# Mutating a minibinder against a fibronectin type III domain protein

Our target was a fibronectin type III domain protein from Platyhelminthes.

Target sequence: MTSLPLGKVKREDAGDYEVVIKNELGEVSVTVQLIVLDKPSAPRQPDVSENTGERVVFHWIEPEFLGISPDVAPTEGITYVVEMREATQRVGKPVTTTKELSTPIDGLQLNKSYIFSVAAKNEVGQSDFVDSKPVSTKLEYGK

Starting binder: PRVIIDGDRVEVYDDRGRLRLRVQREGNTIRVAVVTDPENYKITFRIDDLEVEIEFDEDDGLLINIREV

A model of the two together, with the target as the first chain:
């Protein structure tokens, strides 16, 4: 039995390792390709557009780090988990999940302040949520 | 933990369904995909003429043992 002790694995430990297996009959070698998997980092720049007071489009940018590179390991990619809350509430409520970088959110009440939140998820785990700035559904002329 | 074996592929998921380890042999290469913060566990499996043992230890980290069978 040939051992490859890698210790506490870090992202920079990814790479190829040659393992030579010796027995009474001879030697064989195999390559161990270490691939490091992680959950994604949080989505970036959560923001809203097209605010009618009753509807917004909530949008964000992909995480800087996806956690699983499709070039090195099979993955179904990132799924985004969206929540919302009134700014006075501490706990968000589920809105939707999507593979897209945006989602319309309907049914908002006028004259409220909302916070929209999004997290990124892959097969390994889910990032923290990131919050939009408070979004007012108060209609203003000329603004 | 849940272990799934499908041909040349072995996958390990935790009790919450999160992927912790994926091993696949492609020719003379054994691809070991592992998370940075795994739970303690030990798994032994065979791929062709090799027996592979993978240990995760909270203190000592990742250890891969290989022997020809």
């Amino acid at each position: 039995m040939t051992s490859l002790p890698l210790g506490k694995v870090k992202r920079e430990d990814a790479g190829d390792y040659e393992v030579v297996i010796k027995n009474e009959l001879g030697e064989v070698s195999v390559t161990v390709q270490l691939i490091v998997l992680d959950k994604p980092s949080a989505p970036r720049q959560p923001d809203v557009s097209e605010n009618t007071g009753e509807r917004v489009v909530f949008h964000w940018i992909e995480p800087e780090f996806l956690g699983i590179s499709p070039d090195v390991a099979p993955t179904e990619g990132i799924t985004y988990v969206v929540e919302m809350r009134e700014a006075t509430q501490r706990v968000g409520k589920p809105v939707t999940t999507t593979k897209e970088l945006s989602t319309p959110i309907d049914g908002l009440q006028l004259n409220k302040s909302y916070i929209f939140s999004v997290a990124a998820k892959n097969e390994v785990g889910q990032s923290d949520f990131v919050d939009s700035k408070p979004v007012s559904t108060k209609l203003e002329y000329g603004k | 933990p849940r272990v799934i074996i499908d041909g040349d592929r072995v996958e390990v998921y935790d009790d919450r369904g999160r992927l912790r380890l994926r091993v696949q042999r492609e020719g003379n290469t054994i691809r070991v995909a592992v998370v940075t913060d795994p739970e303690n566990y030990k798994i032994t499996f065979r791929i062709d003429d090799l027996e592979v043992e993978i240990e995760f230890d909270e203190d000592d980290g990742l250890l891969i043992n290989i022997r020809e069978v």

Every structure and effect here was computed, by comparing predicted interfaces, and none was measured.

## 1. L19F and I64E

We began with binder Leu19, which touched target Glu123, and binder Ile64, which paired backbones with target Leu4 and packed against it. Predicted binding was judged worse than the starting design's. The binder shifted, Phe19 moved to target Leu37, Ala73 and Pro74, and Glu64 lost Leu4. A charge probably suited that nonpolar neighbor poorly.

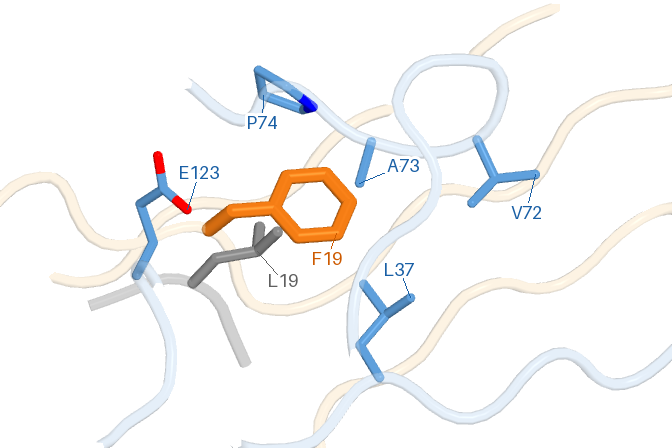
L19F near target Leu37, Pro74 and Glu123, with the old side chain gray, the new one orange and target residues blue. In every panel, a dashed line is a polar contact in that particular model; the text goes by what most predictions agree on, which may be fewer bonds.

## 2. R18E, I30R and I64V

Binder Arg18 rested on target Val124, while Ile30 paired backbones with target Thr31 and Gln33, and Ile64 with target Leu4. Modelled affinity came out far behind. No reliable pose emerged, so we had no contacts to explain why.

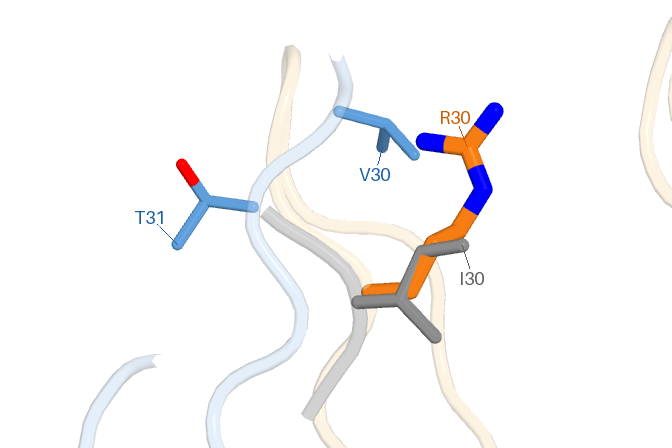
I30R with target Val30 and Thr31.

## 3. V35A, T36L and E53Q

Binder Val35 touched target Val124, Thr36 grazed target Val9 and Val36 through Asp38, and Glu53 had no stable partner. Predicted binding was higher, and this became the working design. Ala35 kept Val124, and Gln53 stayed uninvolved. Leu36 packed against Val9, Val36 and Asp38 and bonded to the backbone of target Leu37, plausibly filling out a loose contact.

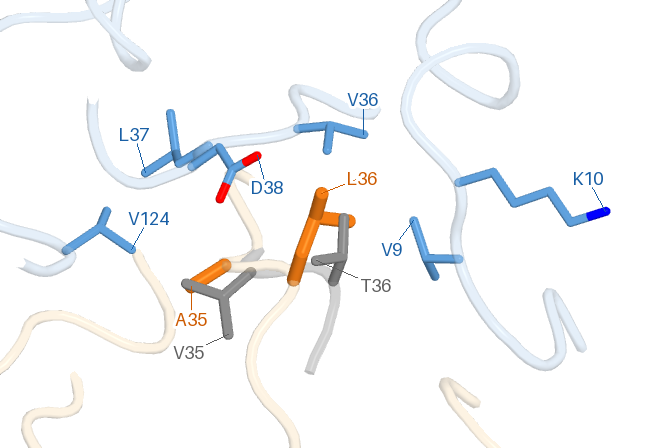
T36L and V35A with target Val9, Val36, Asp38 and Val124.

## 4. A33E and E68L

Binder Ala33 lay against target Ile35 and Leu37, and Glu68 hydrogen-bonded to target Asn23. Binding was predicted to be better, so both mutations were kept. Glu33 retained its neighbors, and Leu68 packed against Asn23 and target Val28. Binder Arg22 and Arg31 gained salt bridges to target Glu123 and Asp71, respectively. Either the packing or the charge pairs could have helped.

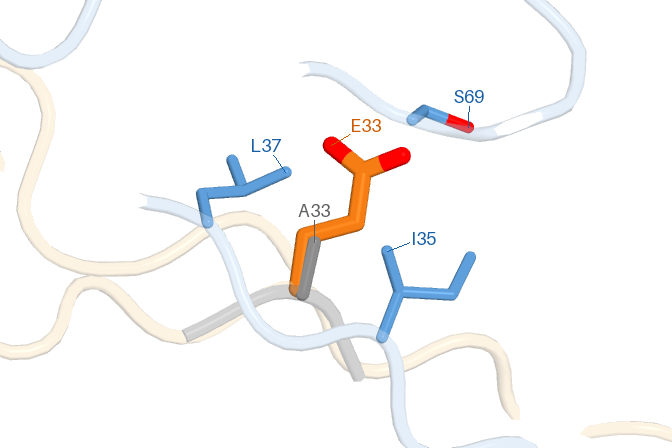
A33E with target Ile35, Leu37 and Ser69.

## 5. R22K, L36R and L68A

Next came three of those binder contacts: Arg22 with target Glu123, Leu36 around target Val9, and Leu68 with target Asn23 and Val28. Computed affinity fell far behind the working design's. Lys22 lost the bridge, and Ala68 hardly reached the target. Arg36 paired with target Asp38 but gave up Val9 and approached target Arg11, where like charges may have repelled.

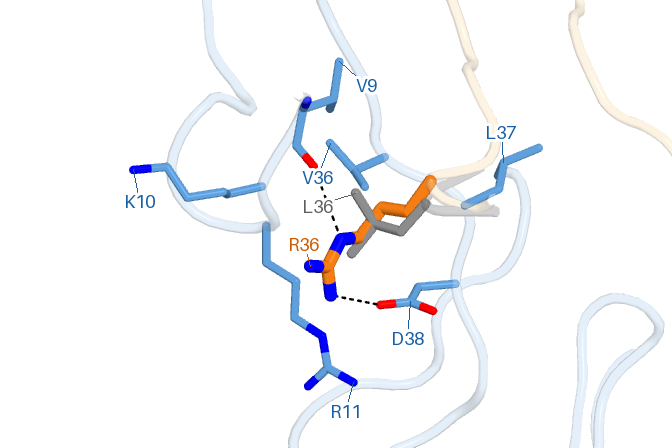
L36R with target Val9, Arg11 and Asp38.

## 6. L19M, L50N and L62I

Binder Leu19 touched target Glu123, and Leu50 grazed target Ile21 and Val30. Leu62 bonded to the backbone of target Leu6 and Gly7 and packed against Leu6 and Val9. Predicted binding was much lower. Met19 added target Leu37, but Asn50 and Ile62 lost touch as the pose shifted. Isoleucine's earlier branching may have fitted poorly at 62.

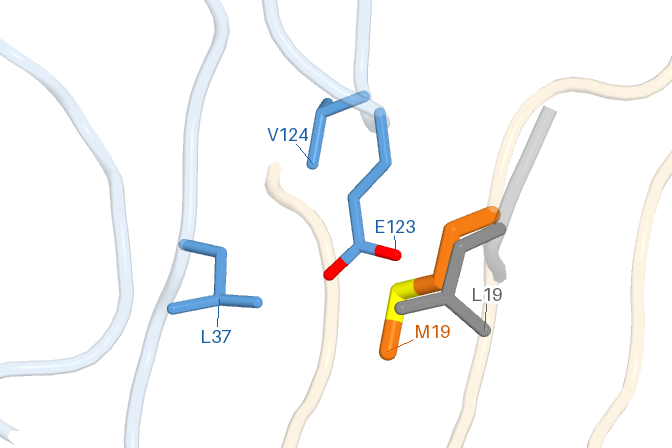
L19M with target Leu37, Glu123 and Val124.

## 7. E33S and L63F

Binder Glu33 lay on target Ile35 and Leu37, and Leu63 on target Pro5. This variant's modelled binding was judged far worse. Both replacements kept those neighbors, but binder Arg31 lost target Ser69 and Asp71. The contacts left a drop this large mostly unexplained.

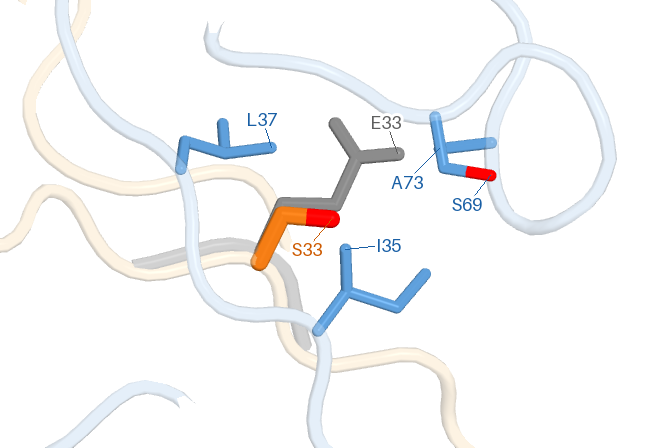
E33S with target Ile35, Leu37 and Ser69.

## 8. R18F and I66F

Binder Arg18 touched target Val124, while Ile66 paired backbones with target Thr2 and touched target Ile21. Predicted affinity came out ahead, and both phenylalanines joined the working design. Phe18 spread across target Lys121, Val124 and Gly125, and Phe66 added target Val19 and Val32. The broad rings likely covered more nonpolar surface, though we could not divide the credit.

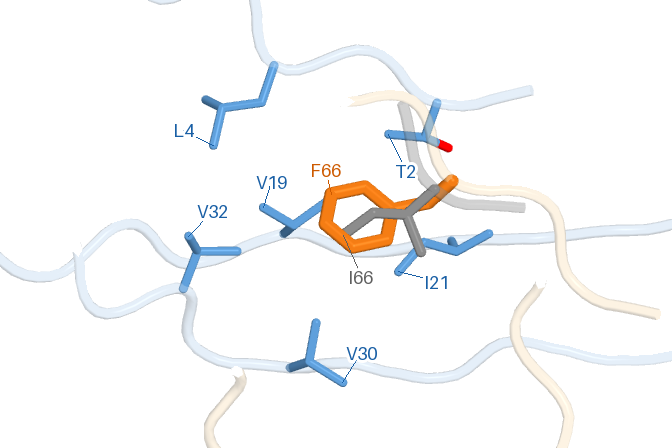
I66F with target Val19, Ile21 and Val32.

## 9. R22G and L68D

Binder Arg22 bridged to target Glu123, and Leu68 now nestled among target Lys22, Asn23, Glu27 and Val28. Computed binding was far lower. Gly22 made no lasting contact, and Asp68 held only a hydrogen bond to Asn23. Losing both the charge pair and the packing probably mattered.

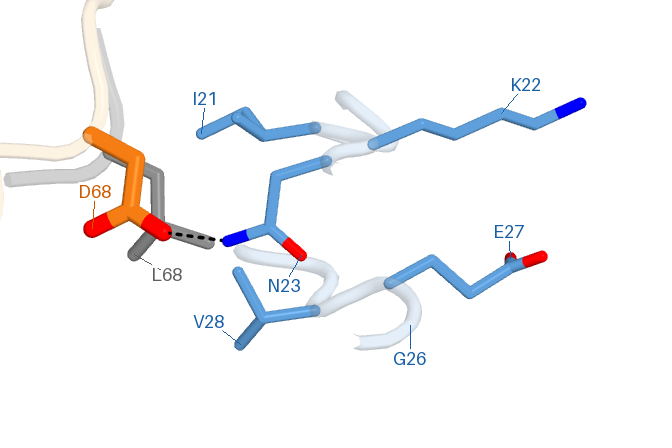
L68D with target Lys22, Asn23, Glu27 and Val28.

## 10. N28T, V32Y and R67T

Binder Asn28 bonded to the backbone of target Ser29 and Thr31, Val32 packed against target Leu34, and Arg67 brushed target Ile21. Predicted binding was judged worse. Thr28 lost the Ser29 bond, Tyr32 traded Leu34 for target Val32, and Thr67 stayed peripheral. The missing bond or the bulky ring may have been responsible.

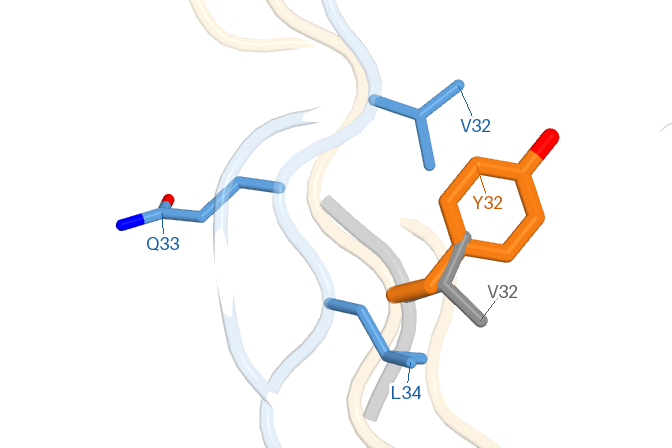
V32Y with target Val32, Gln33 and Leu34.

## 11. R20K and L63V

Binder Arg20 hydrogen-bonded to the backbone of target Val124, and Leu63 touched target Pro5. Modelled affinity came out even, so the working design stood. Lys20 lost the bond, while Val63 still reached Pro5. Apparently that bond was dispensable, and a smaller aliphatic side chain sufficed at 63.

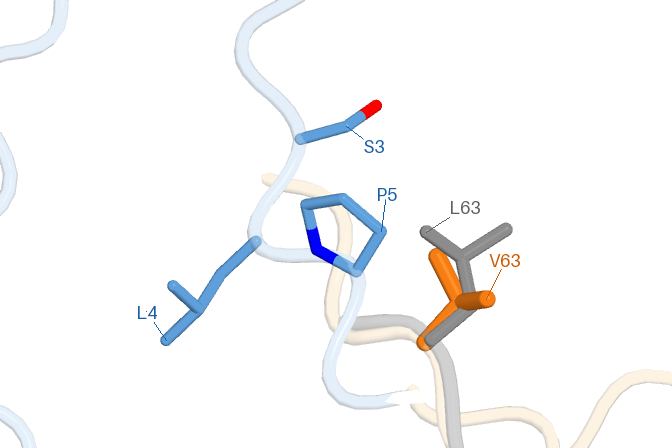
L63V with target Ser3, Leu4 and Pro5.

## 12. V32I and L62Q

We returned to binder Val32, beside target Leu34, and Leu62, against target Leu6 and Val9. Predicted binding was much lower. Ile32 kept Leu34 and added target Val32, but Gln62 disengaged and the binder shifted. As with isoleucine earlier, this suggested that leucine at 62 helped hold its strand in place.

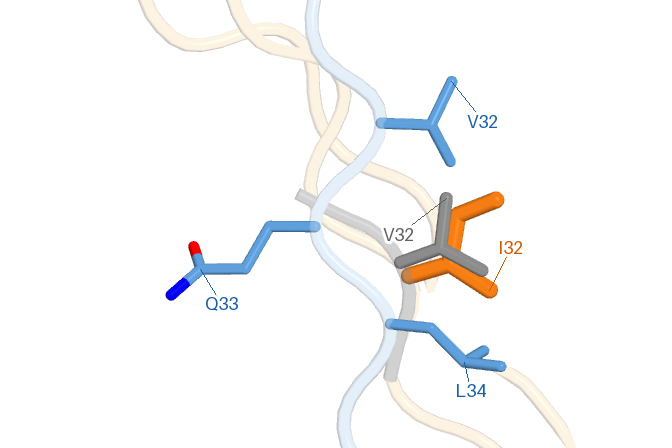
V32I with target Val32, Gln33 and Leu34.

## 13. E33Q, E58I and I64E

Binder Glu33 touched target Ile35 and Leu37, Glu58 grazed target Lys8, and Ile64 paired with target Leu4. Computed binding was judged far worse. Gln33 kept its neighbors, but Ile58 and Glu64 had no stable partners, and binder Leu62 lost target Leu6. Once again, glutamate at 64 accompanied a shifted pose, perhaps by dislodging its strand.

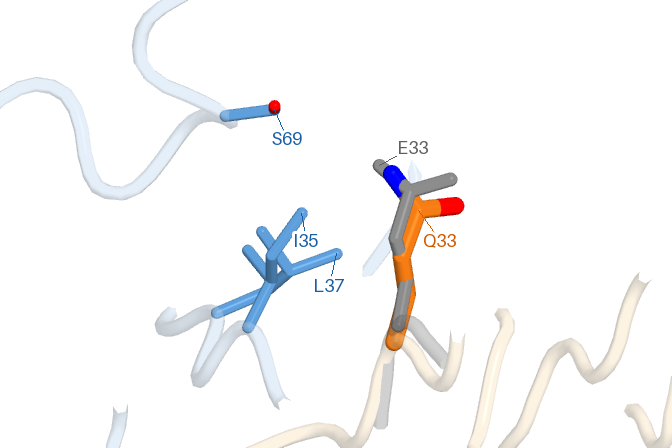
E33Q with target Ile35, Leu37 and Ser69.

## 14. L19E and A35Y

Binder Leu19 lay against target Glu123 and Val124, and Ala35 also touched Val124. Predicted affinity came out far behind. Tyr35 added target Leu37, but Glu19 let go and binder Phe18 lost its whole patch. Glu123 may have repelled the new acid, or the tyrosine may have crowded the loop.

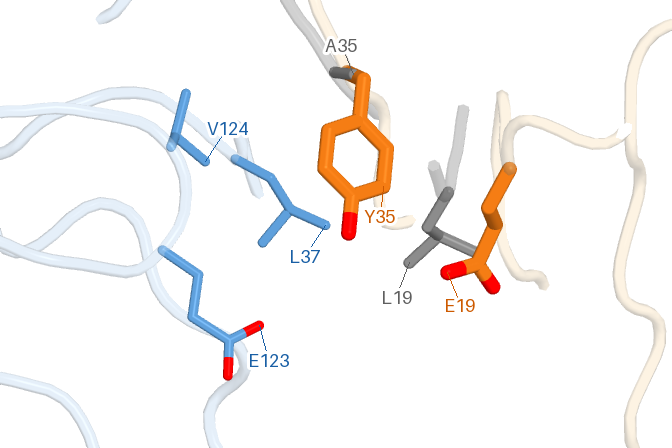
A35Y and L19E with target Leu37, Glu123 and Val124.

## 15. R31M and N65M

Binder Arg31 touched target Ile35 and bonded to target Ser69 and Asp71, while Asn65 touched target Met1 and bonded to target Ser3. Modelled binding was steady, and neither mutation was kept. Met31 retained only Ile35, and Met65 packed against Met1 and Ser3. Nonpolar packing seemed able to stand in for those polar bonds.

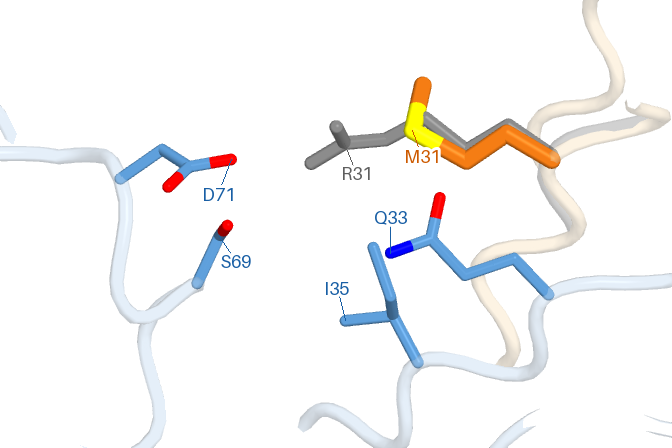
R31M with target Ile35, Ser69 and Asp71.

## 16. A35K, L63Y and L68Q

Binder Ala35 touched target Val124, Leu63 touched target Pro5, and Leu68 sat by target Asn23 and Val28. Binding was predicted to be far worse. Lys35 gained a backbone partner in Val124 as binder Arg20 lost it, and Tyr63 kept Pro5. Gln68 merely hydrogen-bonded to Asn23, probably a poor exchange for leucine's packing.

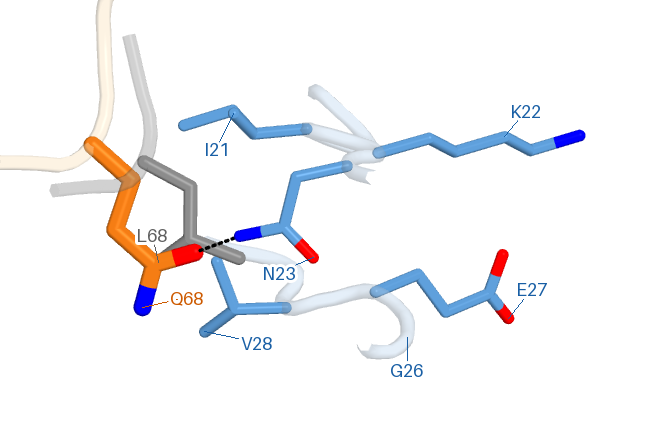
L68Q with target Lys22, Asn23, Glu27 and Val28.

## 17. I64P and L68A

Binder Ile64 paired backbones with target Leu4, and Leu68 packed around target Asn23 and Val28. Computed affinity fell far behind. The binder shifted, bringing Pro64 to target Leu6 and Ala68 to target Thr2 and Ile21. Proline has no backbone NH to donate, which likely disrupted the strand pairing.

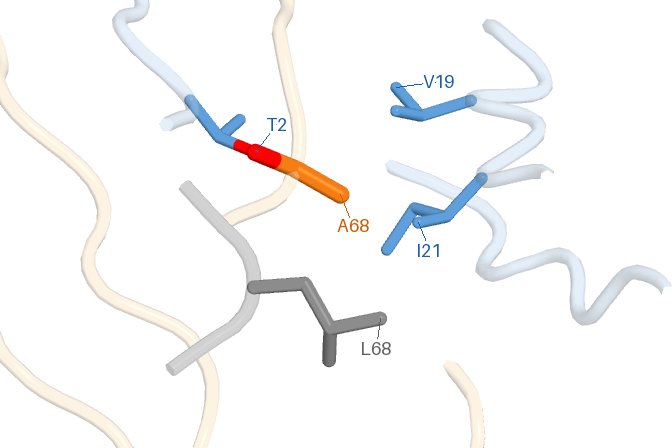
L68A with target Thr2, Val19 and Ile21, the old binder overlaid on the new pose.

## 18. R22L and E58V

Binder Arg22 bridged to target Glu123, and Glu58 brushed target Lys8. Predicted binding was lower. Val58 still brushed Lys8, while Leu22 found no partner. The lost salt bridge was the likelier cause, consistent with the lysine and glycine variants.

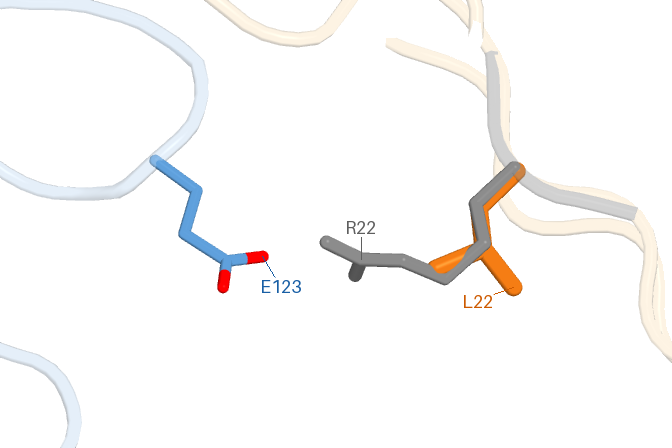
R22L with target Glu123.

## 19. T29V and I43V

Binder Thr29 grazed target Thr31 and Gln33, and Ile43 had no stable target contact. Modelled binding was judged equivalent, leaving the working design unchanged. The valines were just as peripheral, which probably explained the tie.

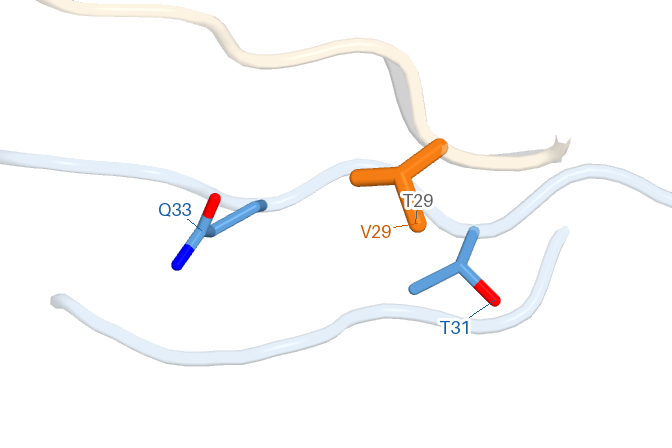
T29V with target Thr31 and Gln33.

## What the predictions favor

The best design was variant 8, carrying R18F, A33E, V35A, T36L, E53Q, I66F and E68L. Its predicted binding was far better than the starting design's, with a confidently modelled interface.

Final binder: PRVIIDGDRVEVYDDRGFLRLRVQREGNTIRVEVALDPENYKITFRIDDLEVQIEFDEDDGLLINFRLV

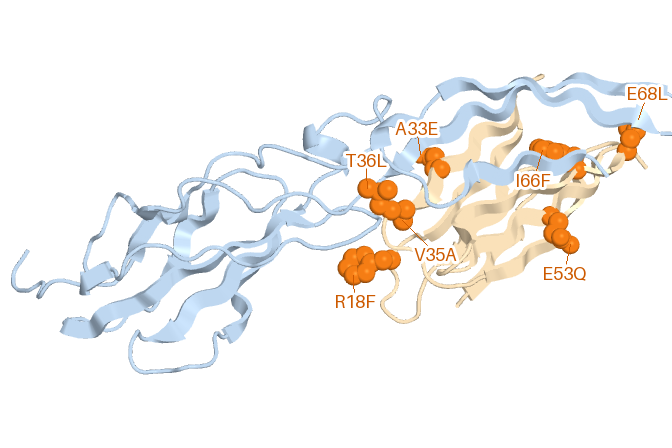
The final complex, with the target pale blue, the binder pale orange and side chains that differ from the start as orange spheres.

Since mutations always came in groups, our preferences for single positions were inferences. The predictions favored pairing backbones along two stretches: binder residues 28 to 36 with target Thr31 through Leu37, and binder residues 62 to 66 with target Thr2 through Gly7.

On that framework, they favored hydrophobic side chains: binder Leu62 against target Leu6 and Val9, Ile64 against target Leu4, Phe66 among target Val19, Ile21 and Val32, Leu68 beside target Val28, and Leu36 between target Val9 and Val36. Around target Glu123 and Val124, they favored binder Phe18, Leu19, a small Ala35 and the Arg22 salt bridge. Binder Glu33 also fared best, for unclear reasons, while positions 20, 29, 31, 43 and 65 tolerated the changes tried.

They argued against replacing binder Leu62 or Arg22, and against an acid at 19, a charge or proline at 64, and a small or polar residue at 68. They also disfavored bulk at 35, aromatics at 63, and a positive charge at 36, near target Arg11.